Engineer: How does a binder grip a site made mostly of loops, where nonpolar side chains lie among charges and backbone groups that water also competes for? The target is the medium/long-chain acyl-CoA thioesterase YigI from Rhodobacterales, and the binder is a nanobody.

Target sequence: MTFKTHGDYATRARASFARQAMMTTLGAQIADVAPGQVRLTLPFNPDLTQQHGFMHAGAITSVLDTAAGFAAYTLMPEDAAVLTVELKSSLLRPAAGVRFHITGQVVKPGRTIIFTEATAMAEDGQGVHTEIARLSASMMVVQGRAFRG

Starting nanobody: QVQLQESGGGLVQAGGSLRLSCATSTHLSNIMLMAWFRQAPGKEREFVAVLLVMPNLSDYANSVKNRFTISRDNAKNTVYLQMNSLKPEDTAVYYCAARTLNAPRGGRYYFDNWGQGTQVTVSS

Here is the predicted structure of the unmutated complex.
Amino acid sequence: MTFKTHGDYATRARASFARQAMMTTLGAQIADVAPGQVRLTLPFNPDLTQQHGFMHAGAITSVLDTAAGFAAYTLMPEDAAVLTVELKSSLLRPAAGVRFHITGQVVKPGRTIIFTEATAMAEDGQGVHTEIARLSASMMVVQGRAFRG
Amino acid sequence: QVQLQESGGGLVQAGGSLRLSCATSTHLSNIMLMAWFRQAPGKEREFVAVLLVMPNLSDYANSVKNRFTISRDNAKNTVYLQMNSLKPEDTAVYYCAARTLNAPRGGRYYFDNWGQGTQVTVSS
């Protein structure tokens, strides 16, 4: 399926992502932006671990939410903002990795609500990737406000 | 305060091998990260390798990947850097560093304890 976009969605998405202080704090970065899909990277950070030295589930979930939300945002009108209405994350395995790769994608576009999903892969230092989490989320298209993104 | 002592440096011909040791004054379970850095004359210190202690995962700078291996011996509270296929450009002072569980928050690459370094010289 080919998604429809509006203007320079990729620059808009990157600019909006750069304004999200939470992603800066976590160290997350955009690896790729495509219509209805965003890939993020997240390095291991000992300031963000839970009590056993794995990355905290909350940090992983925050990046999953952002990847899904920005995947939806790539399909929104230029004057819209994205807000998460509901998310559910399933934490399948401990977040043991030197790096994490998160892919968000649109499942079903819509004028008001966009349904999304995201997956998180942990990379070990030998290039092996393991799925550690999945997220499903509903994203609202918000228009007519003073804020954008 | 955790103390780190490097050993195993020396002179080796190109293509040779050395193993560096970093002995710690604490049990490794008290350490989140153990890392190796190196500094050549006139250059800035650069990252070489890191061990994420609890998940027992390691990562490397691209310049040393597949030639260097970081490992540990819990009984001796020691971390090693096995350096194979050495090149003259690997010549540097090598430092081990630790991020302890009690370290102040200082970001992803903050290390609260450093060794004094060991010289590695690779002749052509």

Analyst: It has to cover the nonpolar surface while giving any buried polar groups new partners. All structures here are computed models, and the binding outcomes are predictions drawn from them, not measurements. Numbering is sequential along each chain, not by an antibody scheme. Each round tests a substitution on the template, the best design so far.

Engineer: So if I introduce M32K in CDR1, does predicted binding go down?

Analyst: No, it goes up. Methionine rests against the target's P46 and T49, whereas lysine hydrogen-bonds to the P46 backbone. An amine suits a backbone carbonyl, which probably explains the gain, even though the binder's R108 loses its hydrogen bond to the backbone of target F44. K32 joins the template.

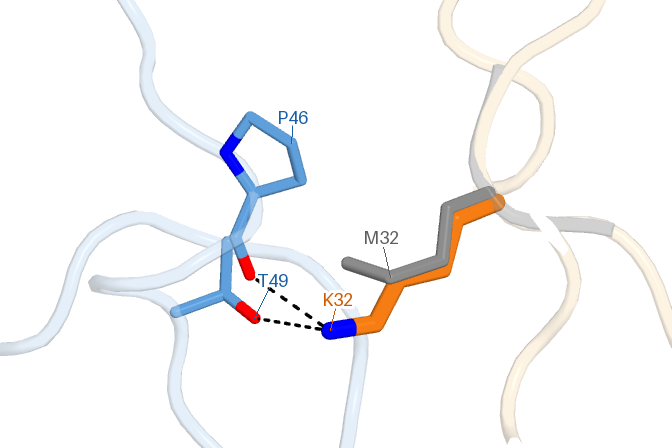
M32K beside target P46 and T49, with the old side chain gray, the new one orange and target residues blue. Only one of the repeated predictions is pictured each time, with dashes for its possible hydrogen bonds; the discussion ignores those that don't recur across predictions.

Engineer: Determine whether modelled binding rises after G106N in CDR3.

Analyst: No, it stays flat. Glycine and asparagine both only graze the target's D47, so the added amide seems to find nothing useful to do. The template keeps G106.

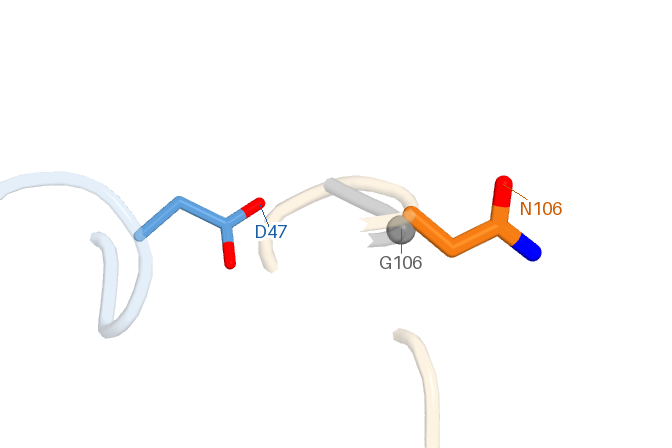
G106N beside target D47.

Engineer: Does R108Y in CDR3 make the nanobody a weaker predicted binder?

Analyst: Yes, weaker. Arginine lies along the target's P43 and N45, and tyrosine trades both for F44. The rigid ring may be unable to follow the surface that the flexible chain covers. R108 stays.

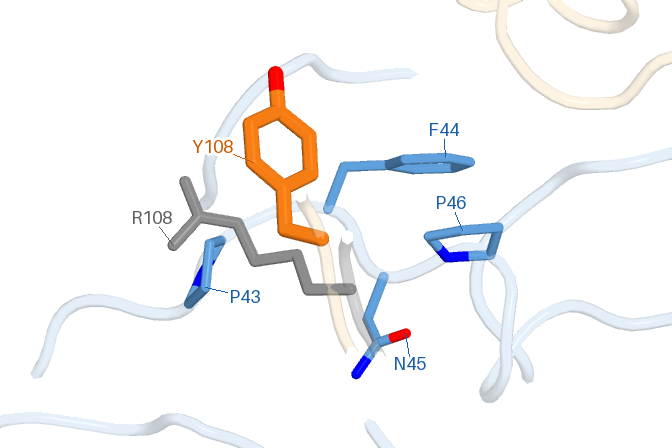
R108Y with target P43, F44, N45 and P46.

Engineer: Is R108L predicted to strengthen or weaken binding?

Analyst: It is predicted to weaken it. Leucine gives up arginine's fit against target P43 and N45, and merely brushes F44, N45 and P46. A shorter, nonpolar side chain apparently lacks the reach or polarity for this stretch, so arginine remains.

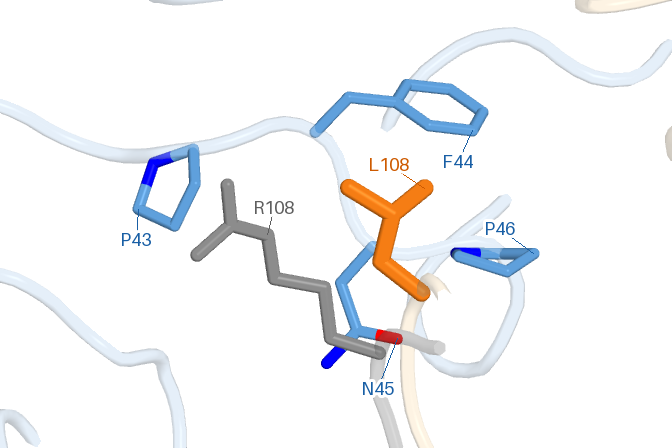
R108L with target P43, F44, N45 and P46.

Engineer: Should L33Y in CDR1 be considered a downgrade from the template?

Analyst: Yes, a large predicted downgrade. Leucine sits against the target's P46. Tyrosine keeps that contact and adds target F44, and the binder's R108 regains its hydrogen bond to the F44 backbone. These contacts do not explain the loss, though the larger ring may be hard to accommodate. L33 stays.

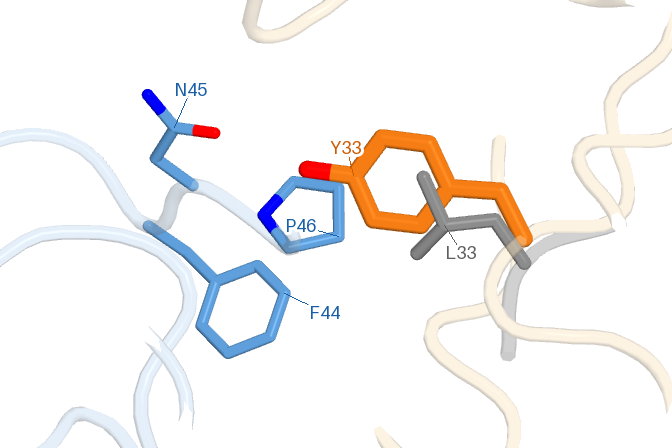
L33Y near target F44, N45 and P46.

Engineer: Characterise the effect of L57V in CDR2.

Analyst: Unfavourable: computed binding suffers badly. Both residues lie against the target's A96, G97 and D124. The binder's P55 even gains contact with target G53 and A96, and its R108 again bonds to the backbone of target F44. The contacts leave the drop unexplained; perhaps the shorter valine makes the loop shift to reach the same surface. The template keeps L57.

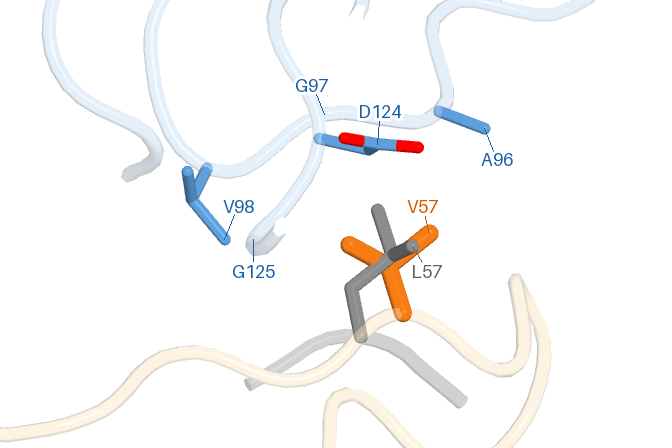
L57V among target A96, G97, V98, D124 and G125.

Engineer: If I introduce G107N in CDR3, does binding go down?

Analyst: No, it is predicted to hold steady. The glycine backbone hydrogen-bonds to the target's D47. Asparagine hardly meets D47, but the binder's neighbouring G106 takes up a backbone hydrogen bond to it, which plausibly compensates. G107 is retained.

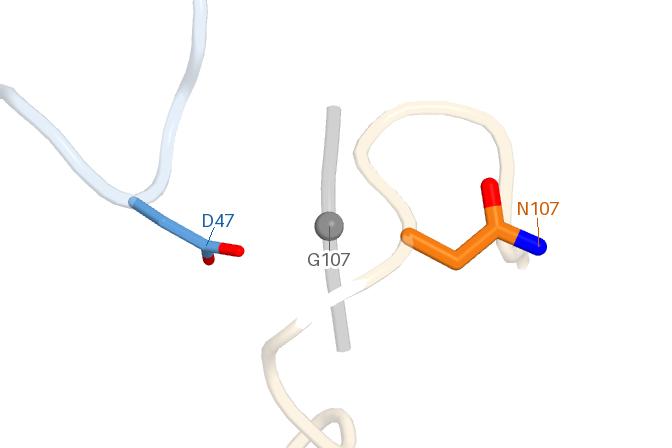
G107N beside target D47.

Engineer: Determine whether binding rises after D59A in CDR2.

Analyst: No, predicted binding falls sharply. Aspartate contacts the target's V98 and forms a salt bridge with the target's R99. With alanine, the complex cannot be modelled reliably, so its contacts are unknown. Removing the charge pair is a likely cause, especially as the binder's framework K65 puts another positive charge near that arginine. D59 stays.

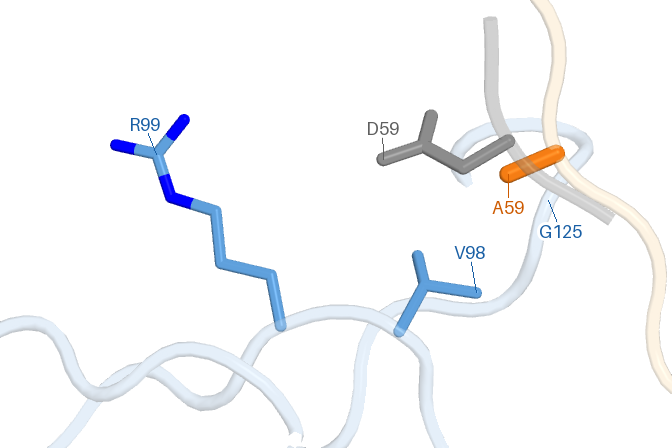
D59A with target V98, R99 and G125.

Engineer: The nanobody has its own R99, in CDR3. Does R99V make it a weaker binder?

Analyst: Yes, far weaker in the prediction. This arginine leans on the target's P46 and forms a salt bridge with D47. The valine variant has no trustworthy placement on the target. Valine offers neither the reach nor the charge, suggesting that the arginine helps anchor the binder. It is kept.

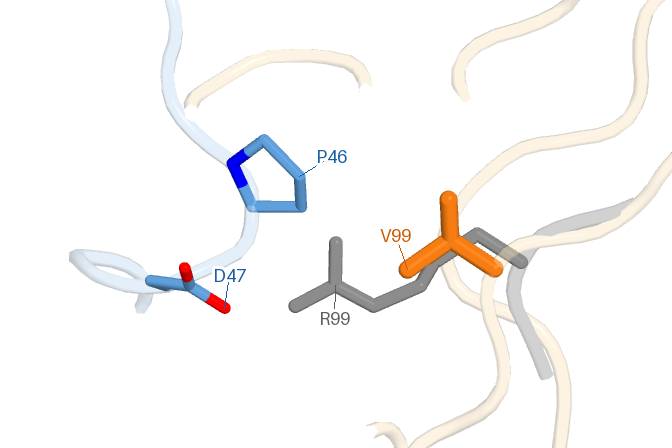
Binder R99V with target P46 and D47.

Engineer: Is S58A in CDR2 predicted to strengthen or weaken binding?

Analyst: Neither; predicted binding stays about the same. Serine skims the target's V98, D124, G125 and Q126, and alanine skims just V98 and G125. The hydroxyl appears to contribute little, and the template is unchanged.

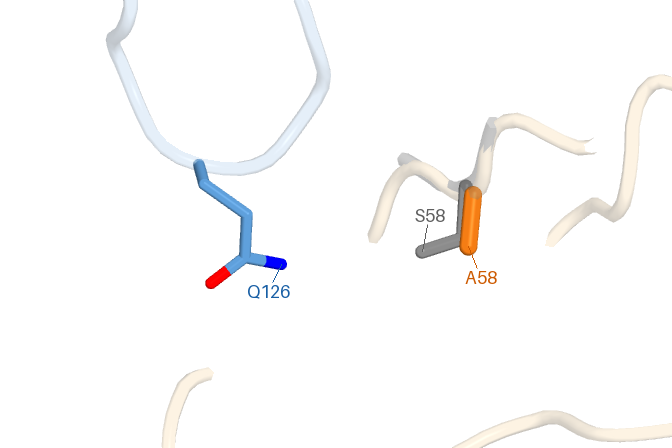
S58A near target Q126.

Engineer: I would like to know whether L52F in CDR2 counts as a downgrade.

Analyst: Yes, a severe one in the model. Leucine spans the target's F44 and V98, while phenylalanine holds only F44. Elsewhere, the binder's P55 gains contact with target F44, its R108 swaps contact with target N45 for the F44 backbone bond, and its K65 is no longer near target R99. This suggests that the ring displaces the binder from a close fit. L52 stays.

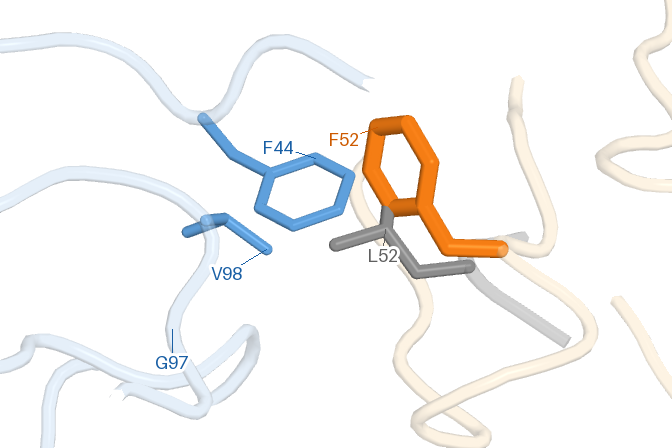
L52F with target F44, G97 and V98.

Engineer: Characterise the effect of L52W on binding.

Analyst: Very unfavourable: predicted binding suffers greatly. Where leucine fits against target F44 and V98, tryptophan yields no dependable arrangement to inspect. With both aromatics faring so poorly, I infer that space in this nonpolar patch is limited. Leucine remains.

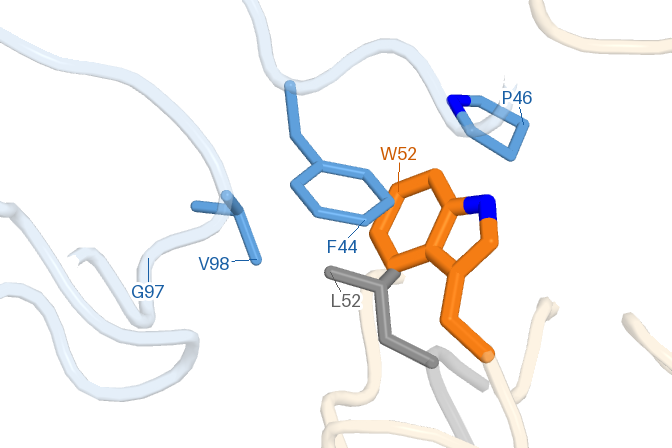
L52W with target F44, P46, G97 and V98.

Engineer: So if I introduce R108Q, does binding go down?

Analyst: No, computed binding holds steady. Glutamine keeps the contact with target P43 but loses N45. Positive charge therefore looks dispensable here. Unlike tyrosine and leucine, both arginine and glutamine are flexible polar chains that reach P43, which may be what matters. The template keeps R108.

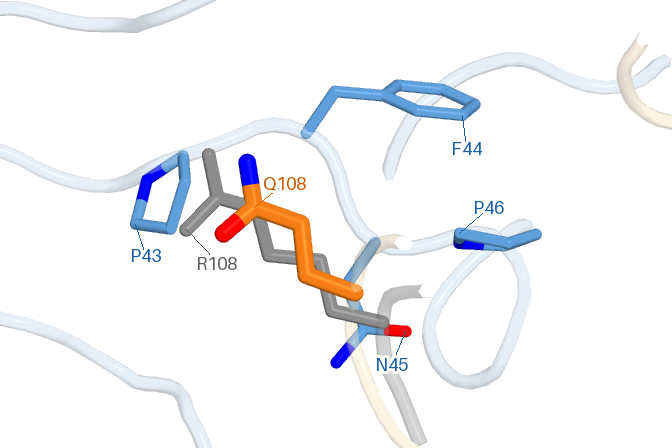
R108Q with target P43, F44, N45 and P46.

Engineer: Determine whether predicted binding rises after K32G.

Analyst: No, it falls. Lysine's hydrogen bond to the backbone of target P46 disappears, and glycine makes no lasting contact. The binder's R108 recovers its bond to the backbone of target F44, apparently without making up the difference. This supports a role for the lysine side chain, which stays.

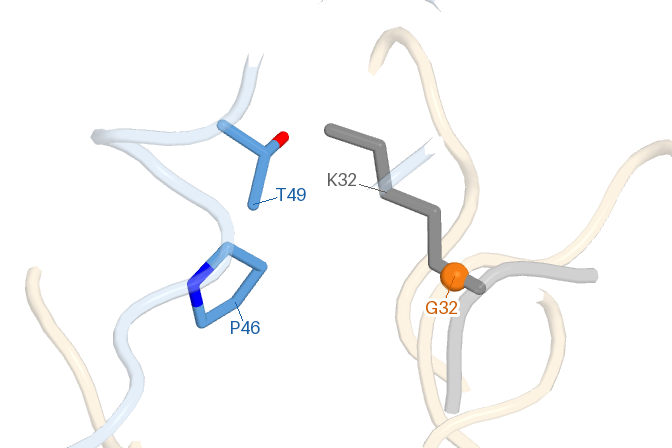
K32G beside target P46 and T49.

Engineer: Does L57I make this a weaker binder?

Analyst: Yes, it is expected to be weaker. Isoleucine keeps target A96 and D124 but loses G97. The loss comes despite a new hydrogen bond between the backbones of binder S58 and target G125, and the return of binder R108's bond to target F44. Isoleucine and valine both branch next to the backbone, a shape that may fit this spot poorly. L57 is retained.

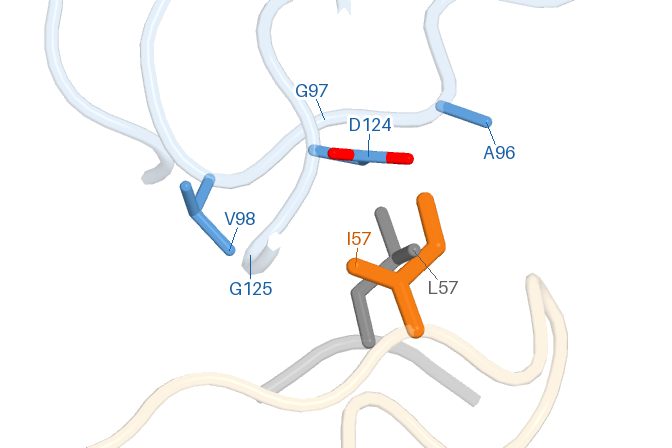
L57I among target A96, G97, V98, D124 and G125.

Engineer: Is R105P in CDR3 predicted to strengthen or weaken binding?

Analyst: It is predicted to strengthen it. Arginine rests against the target's D47 without a salt bridge, and proline scarcely reaches D47, so direct contact does not account for the gain. Proline restricts the backbone and might hold CDR3 in a shape suited to the site. P105 enters the template alongside K32.

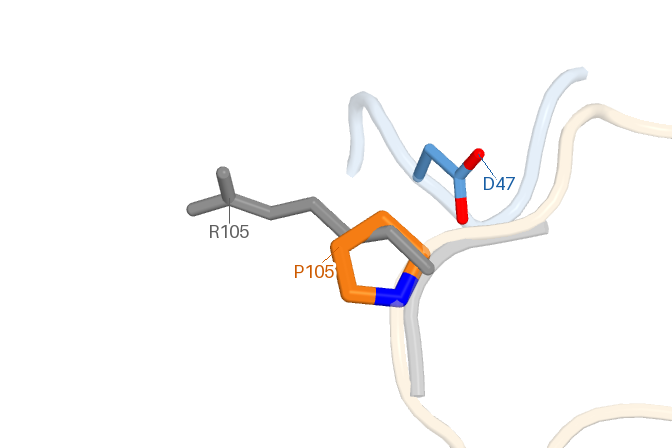
R105P beside target D47.

Engineer: Should P55I in CDR2 be considered a downgrade from that template?

Analyst: No, a predicted upgrade. Proline contacts the target's F54, while isoleucine keeps F54 and extends to G53 and A96. It probably buries more nonpolar surface, although freeing the backbone from proline could also help. I55 is carried forward.

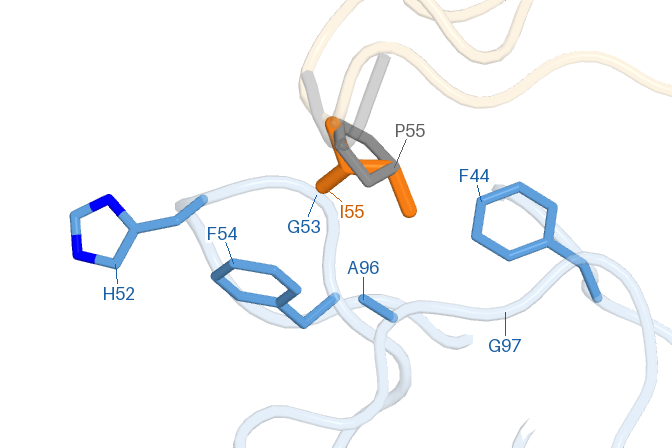
P55I among target F44, H52, G53, F54, A96 and G97.

Engineer: Characterise the effect of S58T.

Analyst: Neutral: modelled binding is essentially unaltered. Like serine, threonine lightly touches target V98, G125 and Q126, but it misses D124, and the binder's L57 also loses its D124 contact. Together with the alanine result, this suggests a peripheral position that accepts small residues. S58 stays.

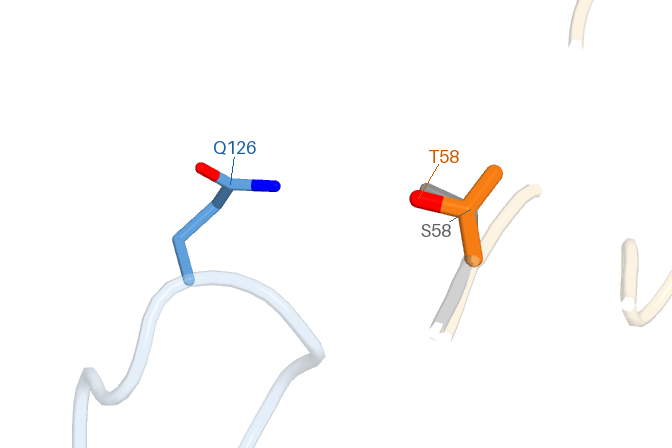
S58T near target Q126.

Engineer: Which design comes out best overall?

Analyst: The one carrying M32K, P55I and R105P. Its predicted binding is far better than the starting nanobody's, and its interface is modelled with confidence.

Final nanobody: QVQLQESGGGLVQAGGSLRLSCATSTHLSNIKLMAWFRQAPGKEREFVAVLLVMINLSDYANSVKNRFTISRDNAKNTVYLQMNSLKPEDTAVYYCAARTLNAPPGGRYYFDNWGQGTQVTVSS

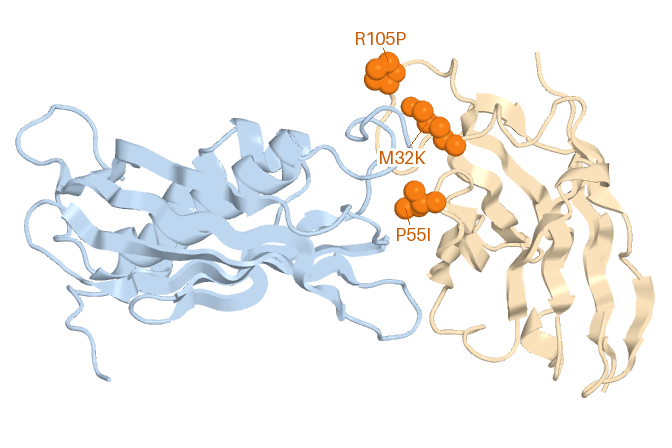
The whole final complex, with the target pale blue, the binder pale orange and the side chains that differ from the start as orange spheres.

Engineer: What does this target want from a binder?

Analyst: The predictions favour complementary charges around closely fitted aliphatic side chains. Binder D59 pairs with target R99, and binder R99 with target D47. At target P46, they favour lysine at binder position 32 to bond with the backbone, and leucine at 33 to lie against the residue. In the final model, the backbones of binder G106 and G107 also bond to target D47, with proline preferred just before them at 105. Binder position 108 does best with a flexible polar chain that reaches target P43.

In CDR2, they favour L52 against target F44 and V98, I55 across target G53, F54 and A96, and L57 along target A96, G97 and D124. Binder M54 covers target H52 and G53, though no substitution tests it. The changes tried at binder positions 58, 106 and 107 make little difference.

The predictions argue against removing either salt bridge, placing aromatics at 33 or 52, using valine or isoleucine at 57, cutting 32 back to glycine, or putting tyrosine or leucine at 108. An added contact is not enough in itself: side-chain size and shape appear to have to match the site as well.